The starting design is a minibinder of 87 residues, built from two short strands and two helices. Its target is an N-acetylmuramoyl-L-alanine amidase from Lachnospiraceae, a family of enzymes that cut bacterial cell-wall peptidoglycan.

Target sequence: MRIDRSYLGNQNTYAENNPKCIVVHNTDNFAAGADARAHARAQHDGNFQNISAHYYVDDGDTAYQAAPHSRGCWHVGINYGGKNLFQQYGNKNSIGVEMCAGRV

Starting design: MKIFLKTKRTRKGDDGEDDDEDEEKMAEVDPDDNMSPEERREYLEEEIKELLSKAFPADEEDEERKRKRRKRLIEFLVLLIEELINN

Here is the predicted structure of the unmutated complex.
């Protein structure tokens, strides 16, 4: 298992983050067709409107990092109409990991 | 380090339903400073496996790709946690 940082960028991120937890988003998104690399590239290229994560993972041997840990991502918190995790954790104090469908 | 596992956000909460359908499981992983690198990796692997089995129970005839994704996720989370602990 390796981490690819080729698509690291600042798209859809806050200028600050103080990571206190890791949040893994398990999607049943196998019909979507986009793999982890495609997600990381889309984020890097500014193609996501309202979401971002630090890492995208699928069934391959590579995780793709799309945002630095020092920048908060749009994956949990208030900006998406959701509640904070356990009232303590949100976009600016977490690392977001998105489970993708993989190559379809 | 605390790990939260949650399902994909759906818009079901718009009906006034509780967000409890996005069930969240949490574990805290805290390896002993006296562990060797190999012991720490095994500790983290076992803690993450246990968390995933509670949050996403290993199913019967899951597609091979889903099982492989779960295995890769465990491998990745070990790497990520080790990096965060060392920084």
């Amino acid at each position: 298992m390796r981490i690819d940082r080729s698509y690291l960028g600042n798209q859809n991120t806050y200028a600050e983050n103080n990571p206190k937890c890791i949040v893994v988003h398990n999607t049943d998104n196998f019909a979507a067709g986009a793999d982890a690399r495609a997600h990381a590239r889309a984020q890097h290229d500014g193609n996501f409107q309202n979401i971002s994560a630090h890492y995208y993972v699928d069934d391959g041997d590579t995780a793709y990092q799309a945002a630095p840990h020092s920048r908060g991502c749009w994956h949990v918190g208030i900006n998406y109409g959701g509640k904070n995790l356990f009232q303590q954790y949100g976009n600016k104090n977490s690392i977001g990991v998105e489970m993708c469908a993989g190559r379809v | 380090m605390k790990i939260f596992l949650k399902t994909k956000r759906t818009r079901k909460g718009d009906d006034g339903e509780d967000d409890d359908e996005d069930e969240e499981k949490m574990a805290e992983v805290d390896p002993d400073d006296n562990m060797s690198p190999e012991e720490r990796r095994e500790y983290l692997e076992e803690e993450i496996k246990e968390l995933l089995s509670k949050a996403f129970p290993a199913d019967e005839e899951d597609e091979e790709r889903k099982r492989k994704r779960r295995k890769r996720l465990i491998e990745f989370l070990v790497l990520l946690i080790e990096e965060l602990i060392n920084n």

The binder's first strand lies along a target strand, and the backbones of K2, F4, K6 and K8 hydrogen-bond with the target's I22, V24 and N26. Beside it, the second helix lays F76, L77, L80 and L84 over nonpolar target residues such as I3, Y55 and V97. On the same helix, R65, R69 and R72 reach the loops around the target's D59 and C100. Structures and outcomes alike are computed by a model; no assay has measured them. Each trial mutates the current reference, and a variant replaces it only when predicted to be better.

Trial 1 makes three mutations: E24I, K68R and L77Y. Taken together, they give a variant that may well bind the target less tightly than the reference, by prediction. In strand 2, I24 trades the target's L85 for F86. On helix 2, R68 loses K68's contact with D59, while Y77 keeps L77's contact with V24 and adds V97. The binder also shifts, and K66 leaves F30. Perhaps the bulkier tyrosine fits poorly in this packed spot, but the three changes cannot be separated.

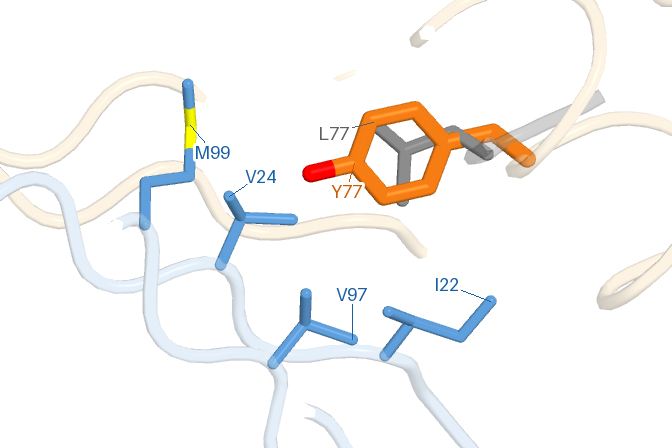
L77Y in close-up, with the old side chain gray, the new one orange and the target's I22, V24, V97 and M99 blue. Dashes in these pictures mark polar contacts in a single prediction; a bond that most other predictions lack is treated as absent in the text.

Trial 2 combines F4M, K6V and F76Y. There is reason to expect that this set makes binding neither stronger nor weaker, according to the model. In strand 1, M4 keeps the target's C21 and Y89 but loses V23, L85 and F86, along with the backbone bond to V24. Next to it, V6 keeps V23 and L85 and gains F86. Y76 touches everything F76 did. The gains at 6 may offset the losses at 4.

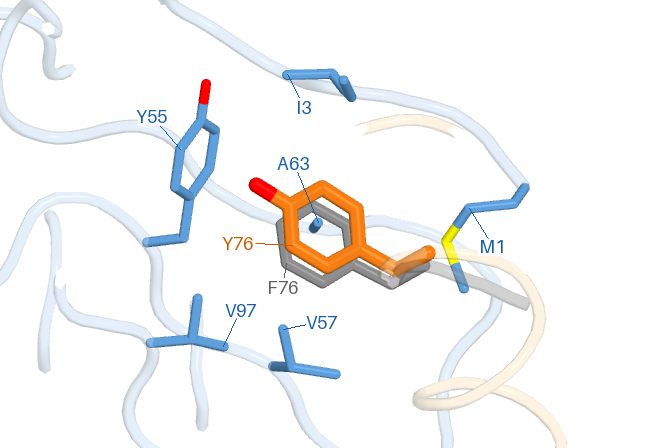
F76Y in close-up, with the target's M1, I3, Y55, V57, A63 and V97.

Trial 3 pairs T10P, in a loop, with R65Y, on helix 2. Against the reference, the variant is predicted to win on affinity. Neither T10 nor P10 has a steady contact. R65 made a salt bridge with the target's D59 and hydrogen bonds to the backbone of A101 and R103. Y65 gives up that charge pairing, packs on D59, A101, G102 and R103, and hydrogen-bonds to the backbone of C100 and G102. An aromatic ring may simply cover this loop better, though T10P could contribute. Both mutations enter the reference.

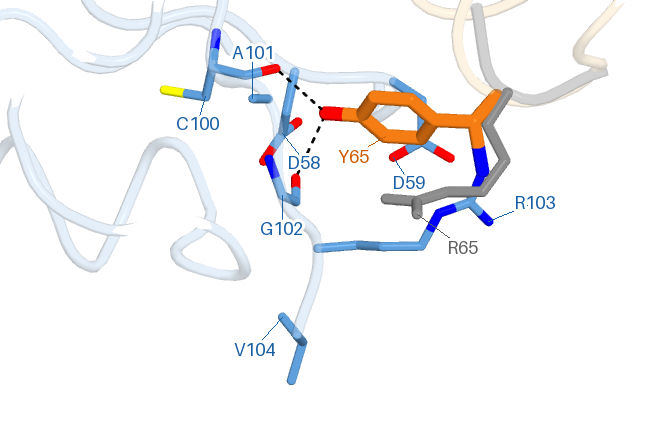
R65Y in close-up, with the target's D58, D59, C100, A101, G102, R103 and V104.

Trial 4 tests D19E, R72G and L84F. Taken together, these mutations may well bind the target less tightly than the reference, the model suggests. Residue 19 touches nothing steadily in either form. F84 keeps L84's contact with I22 and adds P19 and I95. R72, however, packed on M1, D59, G60 and D61 and hydrogen-bonded to that loop's backbone, whereas G72 only grazes M1. Losing a positive side chain beside two aspartates is a plausible cost.

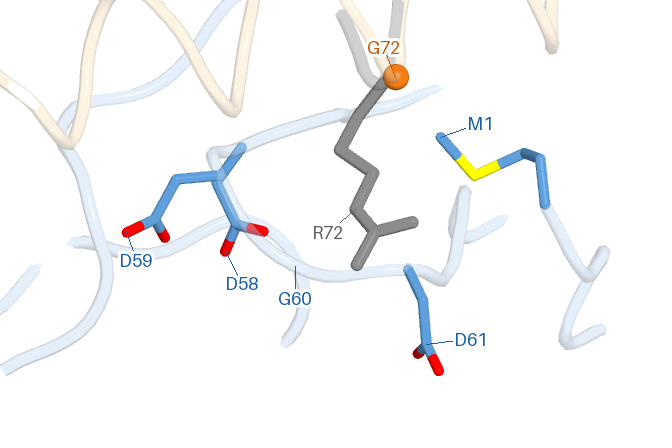
R72G in close-up, with the target's M1, D58, D59, G60 and D61.

Trial 5 brings K6E, R72K and L80A. There is reason to expect that the set makes binding weaker, again by prediction. E6 hydrogen-bonds to the target's H25 but no longer packs on L85 and F86. K72 keeps the packing of R72 and forms a salt bridge with D61, yet loses the hydrogen bonds to the backbone of D59 and G60. On helix 2, L80 packed on I22 and Y55, while A80 scarcely reaches I22. The small alanine probably leaves nonpolar surface uncovered.

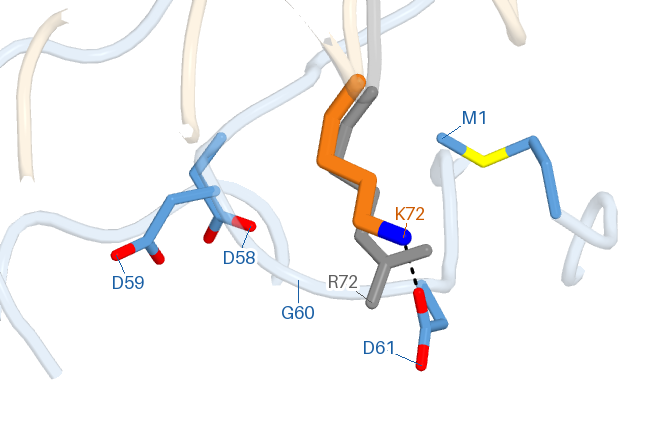
R72K in close-up, with the target's M1, D58, D59, G60 and D61.

Trial 6 combines K6M, F76T and L80N. Against the reference, the variant is predicted to lose heavily on affinity. M6 actually gains contacts, with the target's V23 and H25. On the helix, T76 keeps only M1 and V57 of F76's many partners, and N80 makes just glancing contact with Y55 and V97. Two large nonpolar side chains have become smaller, polar ones against a largely nonpolar surface, which may explain the size of the drop.

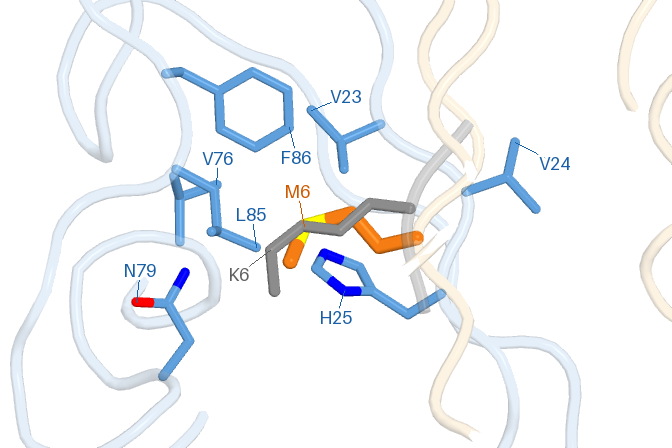
K6M in close-up, with the target's V23, V24, H25, V76, N79, L85 and F86.

Trial 7 makes L5K and R9T, both in strand 1. Taken together, they may well bind the target less tightly than the reference, on the model's account. L5 packed on the target's V24; K5 only brushes V24 and F86. R9 had a slight contact with T27, and T9 has none. From helix 2, L73 also comes away from V24. A charged side chain is likely a poor match for valine.

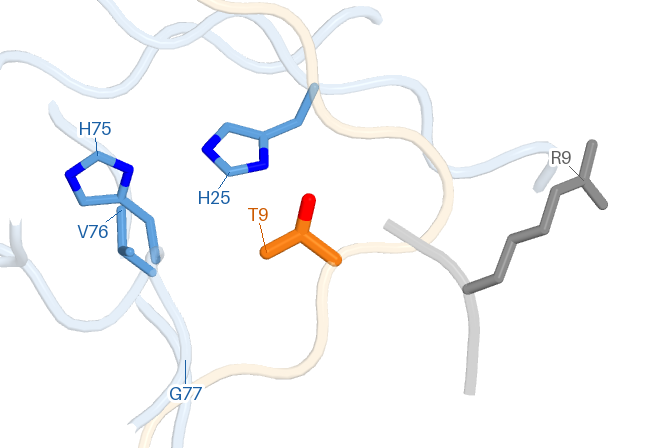
R9T in close-up, the old binder laid onto the new pose, with the target's H25, H75, V76 and G77.

Trial 8 tests K8R, E23D and L80G. There is reason to expect that this set makes binding weaker, as computed. R8, like K8, makes only light contacts, now with the target's H25, N26 and L85. Residue 23 touches nothing steadily before or after. G80 has no side chain to replace L80's packing on I22 and Y55, and that gap is the likeliest cost.

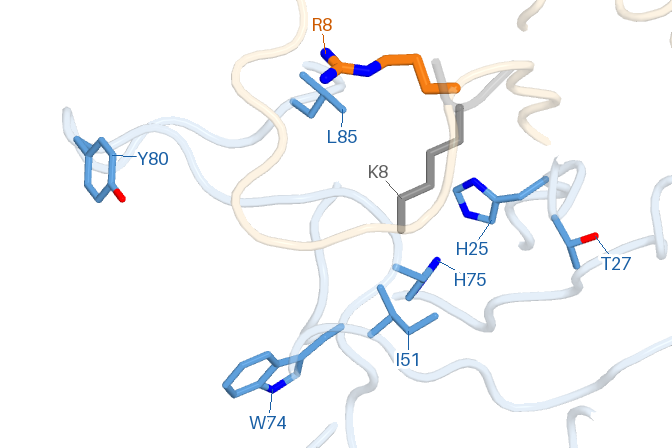
K8R in close-up, with the target's H25, T27, I51, W74, H75, Y80 and L85.

Trial 9 combines K6Y, P10V and L80M. Against the reference, the variant is predicted to tie on affinity. Y6 packs on the target's V23 and F86, giving up L85, and its backbone now bonds with I22 as well as V24. V10 is as free of contacts as P10. M80 keeps both of L80's partners, I22 and Y55, perhaps because methionine is also long and nonpolar.

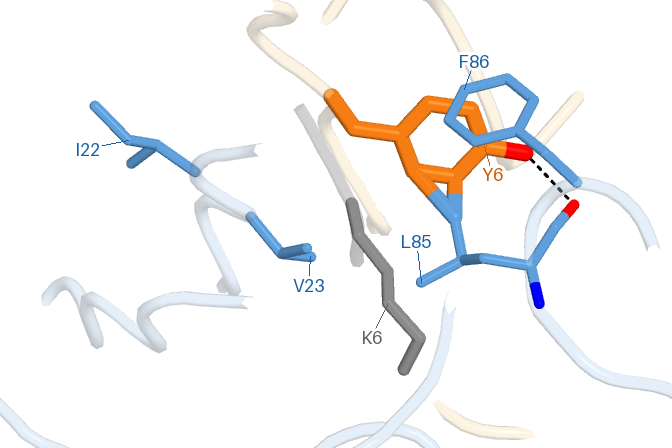
K6Y in close-up, the old binder laid onto the new pose, with the target's I22, V23, L85 and F86.

Trial 10 brings K2M, K8L and F76Q. Taken together, these mutations may well bind the target less tightly than the reference, by the model's estimate. M2 keeps its backbone pairing with the target's I22 but loses K2's contacts with Y89. L8 gains a backbone hydrogen bond to N26. Q76 leaves I3, Y55, V57, A63 and V97 for G60 and D61. A polar glutamine probably cannot replace the nonpolar cover F76 gave.

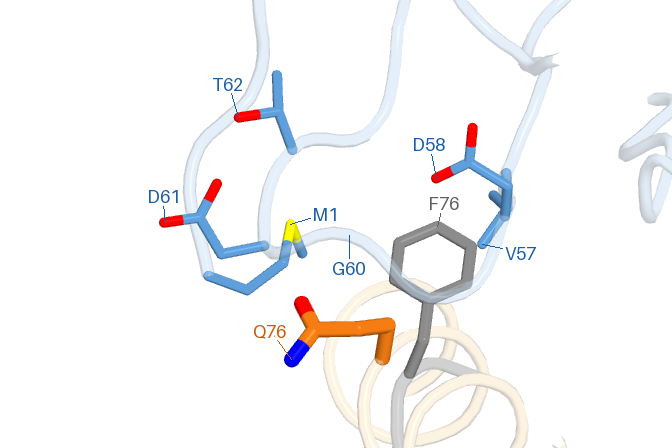
F76Q in close-up, the old binder laid onto the new pose, with the target's M1, V57, D58, G60, D61 and T62.

Trial 11 pairs K8R with L79V. There is reason to expect that the pair makes binding neither stronger nor weaker, in the model's view. R8 grazes the target's N26, much as K8 did. On helix 2, V79 is too short to keep L79's packing on M1. That this loss goes unpunished hints that the contact carries little weight.

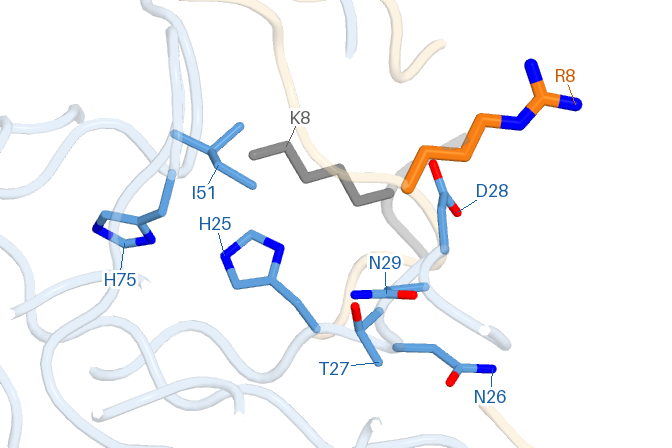
K8R in close-up, with the target's H25, N26, T27, D28, N29, I51 and H75.

Trial 12 makes L5I, K6R and E17N. Against the reference, the variant is predicted to win on affinity. I5 still packs on the target's V24. R6 keeps the backbone pairing with V24 and the contact with L85 but loses F86, and residue 17 has no steady contact in either form. These contacts do not explain the gain; isoleucine's branched shape, which suits strands, may help. All three mutations are carried forward.

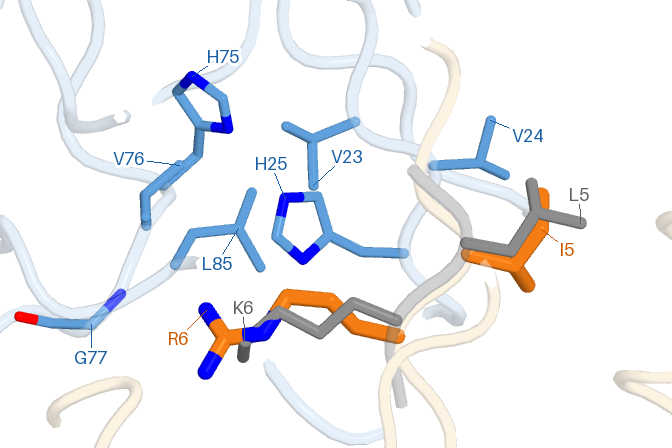
K6R and L5I in close-up, with the target's V23, V24, H25, H75, V76, G77 and L85.

Trial 13 combines T7I, D20G and F76L. Taken together, they may well bind the target more tightly than the reference, the model predicts. I7 just touches the target's N26, and residue 20 stays clear of the target. L76 keeps M1 and V57, gains D61 and T62, and drops I3, Y55, A63 and V97. As the binder shifts, R6 picks up hydrogen bonds to H25 and to the backbone of H75. Those new polar contacts may help, but no single mutation can be credited. All three join the reference.

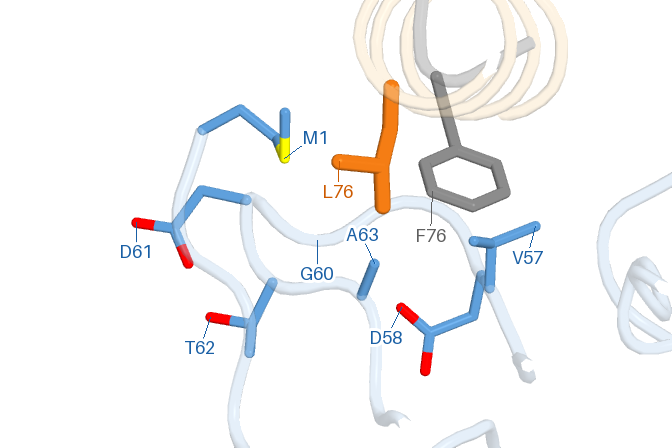
F76L in close-up, the old binder laid onto the new pose, with the target's M1, V57, D58, G60, D61, T62 and A63.

Trial 14 pairs F4V with A58G. There is reason to expect that the pair makes binding much weaker, by prediction. V4 keeps the target's C21 and Y89 but loses V23, F86 and the backbone bond to V24. Residue 58, in a loop, has no steady contact in either form. Valine is smaller than phenylalanine and lacks its ring, so it probably fills this site poorly.

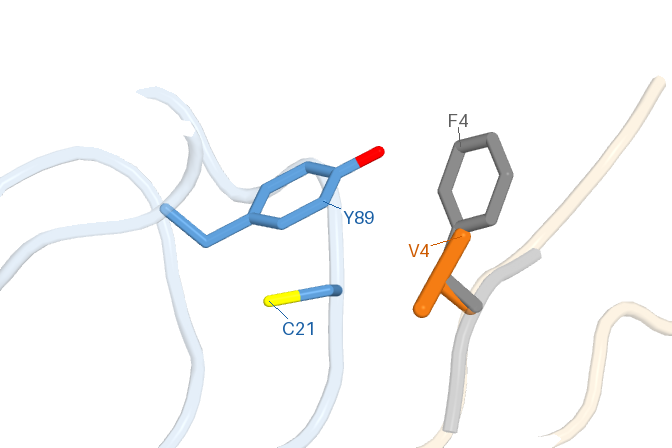
F4V in close-up, the old binder laid onto the new pose, with the target's C21 and Y89.

Trial 15 sets F4V alongside R9Q and K68R. Against the reference, the variant is predicted to lose heavily on affinity. V4 shows the same losses as before. Q9 gains a hydrogen bond to the target's N26, and R68 a salt bridge with D59. These additions evidently do not compensate, although the binder settles into a different pose, which blurs any residue-by-residue comparison.

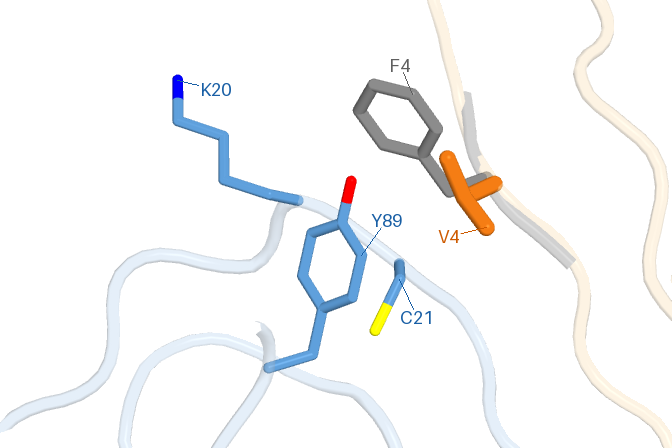
F4V in close-up, the old binder laid onto the new pose, with the target's K20, C21 and Y89.

Trial 16 joins F4V to K8F and R9Q. Taken together, these mutations may well bind the target far less tightly than the reference, as modelled. F8 packs on the target's V23 and H25 and pairs with V24 and N26 through its backbone, while Q9 packs on N26. V4 again lacks V23 and F86, and M1 leaves P19, C21 and I22. An aromatic ring at 8 apparently does not stand in for the one lost at 4.

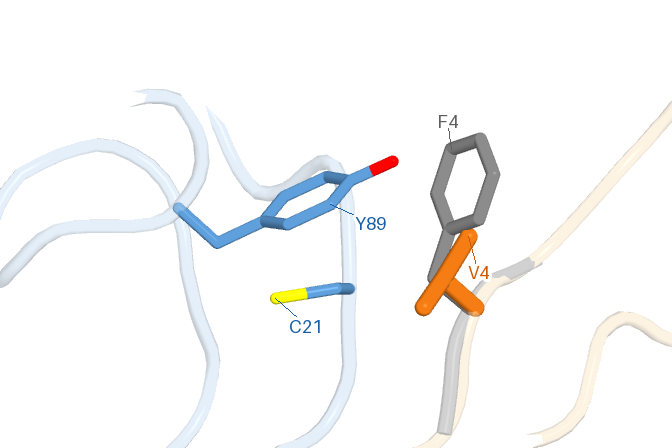
F4V in close-up, the old binder laid onto the new pose, with the target's C21 and Y89.

Trial 17 tests K2E, I3L and R6Q. There is reason to expect that the set makes binding much weaker, by the same computation. E2 keeps the target's Y89 and adds a backbone bond with K20, and L3 packs on I22. Q6 keeps H25 but loses the backbone of H75. Elsewhere, I5 leaves V24, and M26 leaves L85 and F86. Losing that nonpolar packing as the binder shifts may outweigh the local gains.

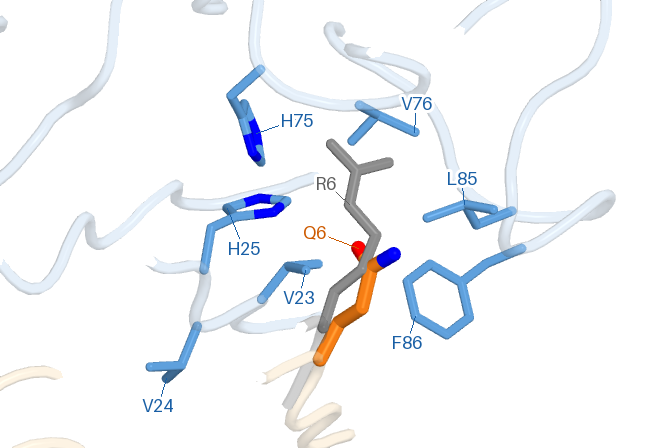
R6Q in close-up, with the target's V23, V24, H25, H75, V76, L85 and F86.

The best design is therefore the one from trial 13, predicted to be far better than the start. It carries L5I, K6R, T7I, T10P, E17N, D20G, R65Y and F76L.

Final design: MKIFIRIKRPRKGDDGNDDGEDEEKMAEVDPDDNMSPEERREYLEEEIKELLSKAFPADEEDEEYKRKRRKRLIELLVLLIEELINN

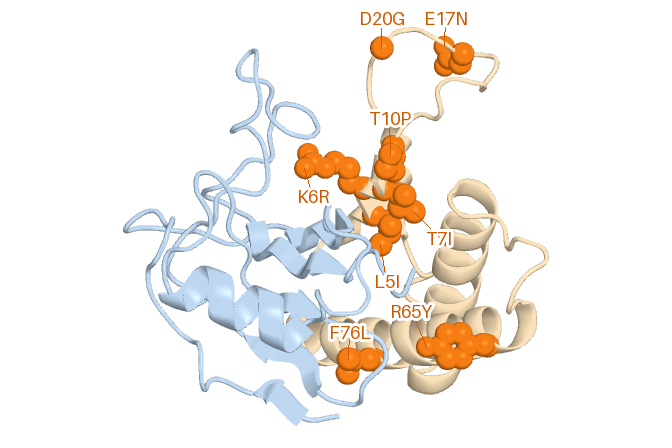
The whole final complex, with the target pale blue, the binder pale orange and the side chains that differ from the start shown as orange spheres.

What this target wants, as far as the predictions go, is a strand paired with its I22–V24–N26 edge and a nonpolar helix face beside it. Position 4 gives the clearest lesson: the predictions favor phenylalanine, since valine accompanies a large loss in three different sets. Methionine there came through level, but in an earlier reference and with other changes. Position 5 favors a nonpolar side chain, isoleucine above all, and lysine is best avoided. Position 6 is more forgiving: arginine belongs to the best design and valine and tyrosine sat in sets that tied, while glutamate, methionine and glutamine appeared only in losing sets.

On helix 2, position 80 favors leucine or methionine; alanine, asparagine and glycine all came with losses. Position 76 favors leucine, tolerates phenylalanine or tyrosine, and seems a poor place for threonine or glutamine. Position 72 is best left as arginine, near the target's D59 and D61, though both replacements were tested alongside other changes. Tyrosine at 65 arrived with a gain, but its contacts thin out in the final model, so its value is less certain. Positions 8 and 79 offer little: arginine at 8 and valine at 79 together changed nothing noticeable.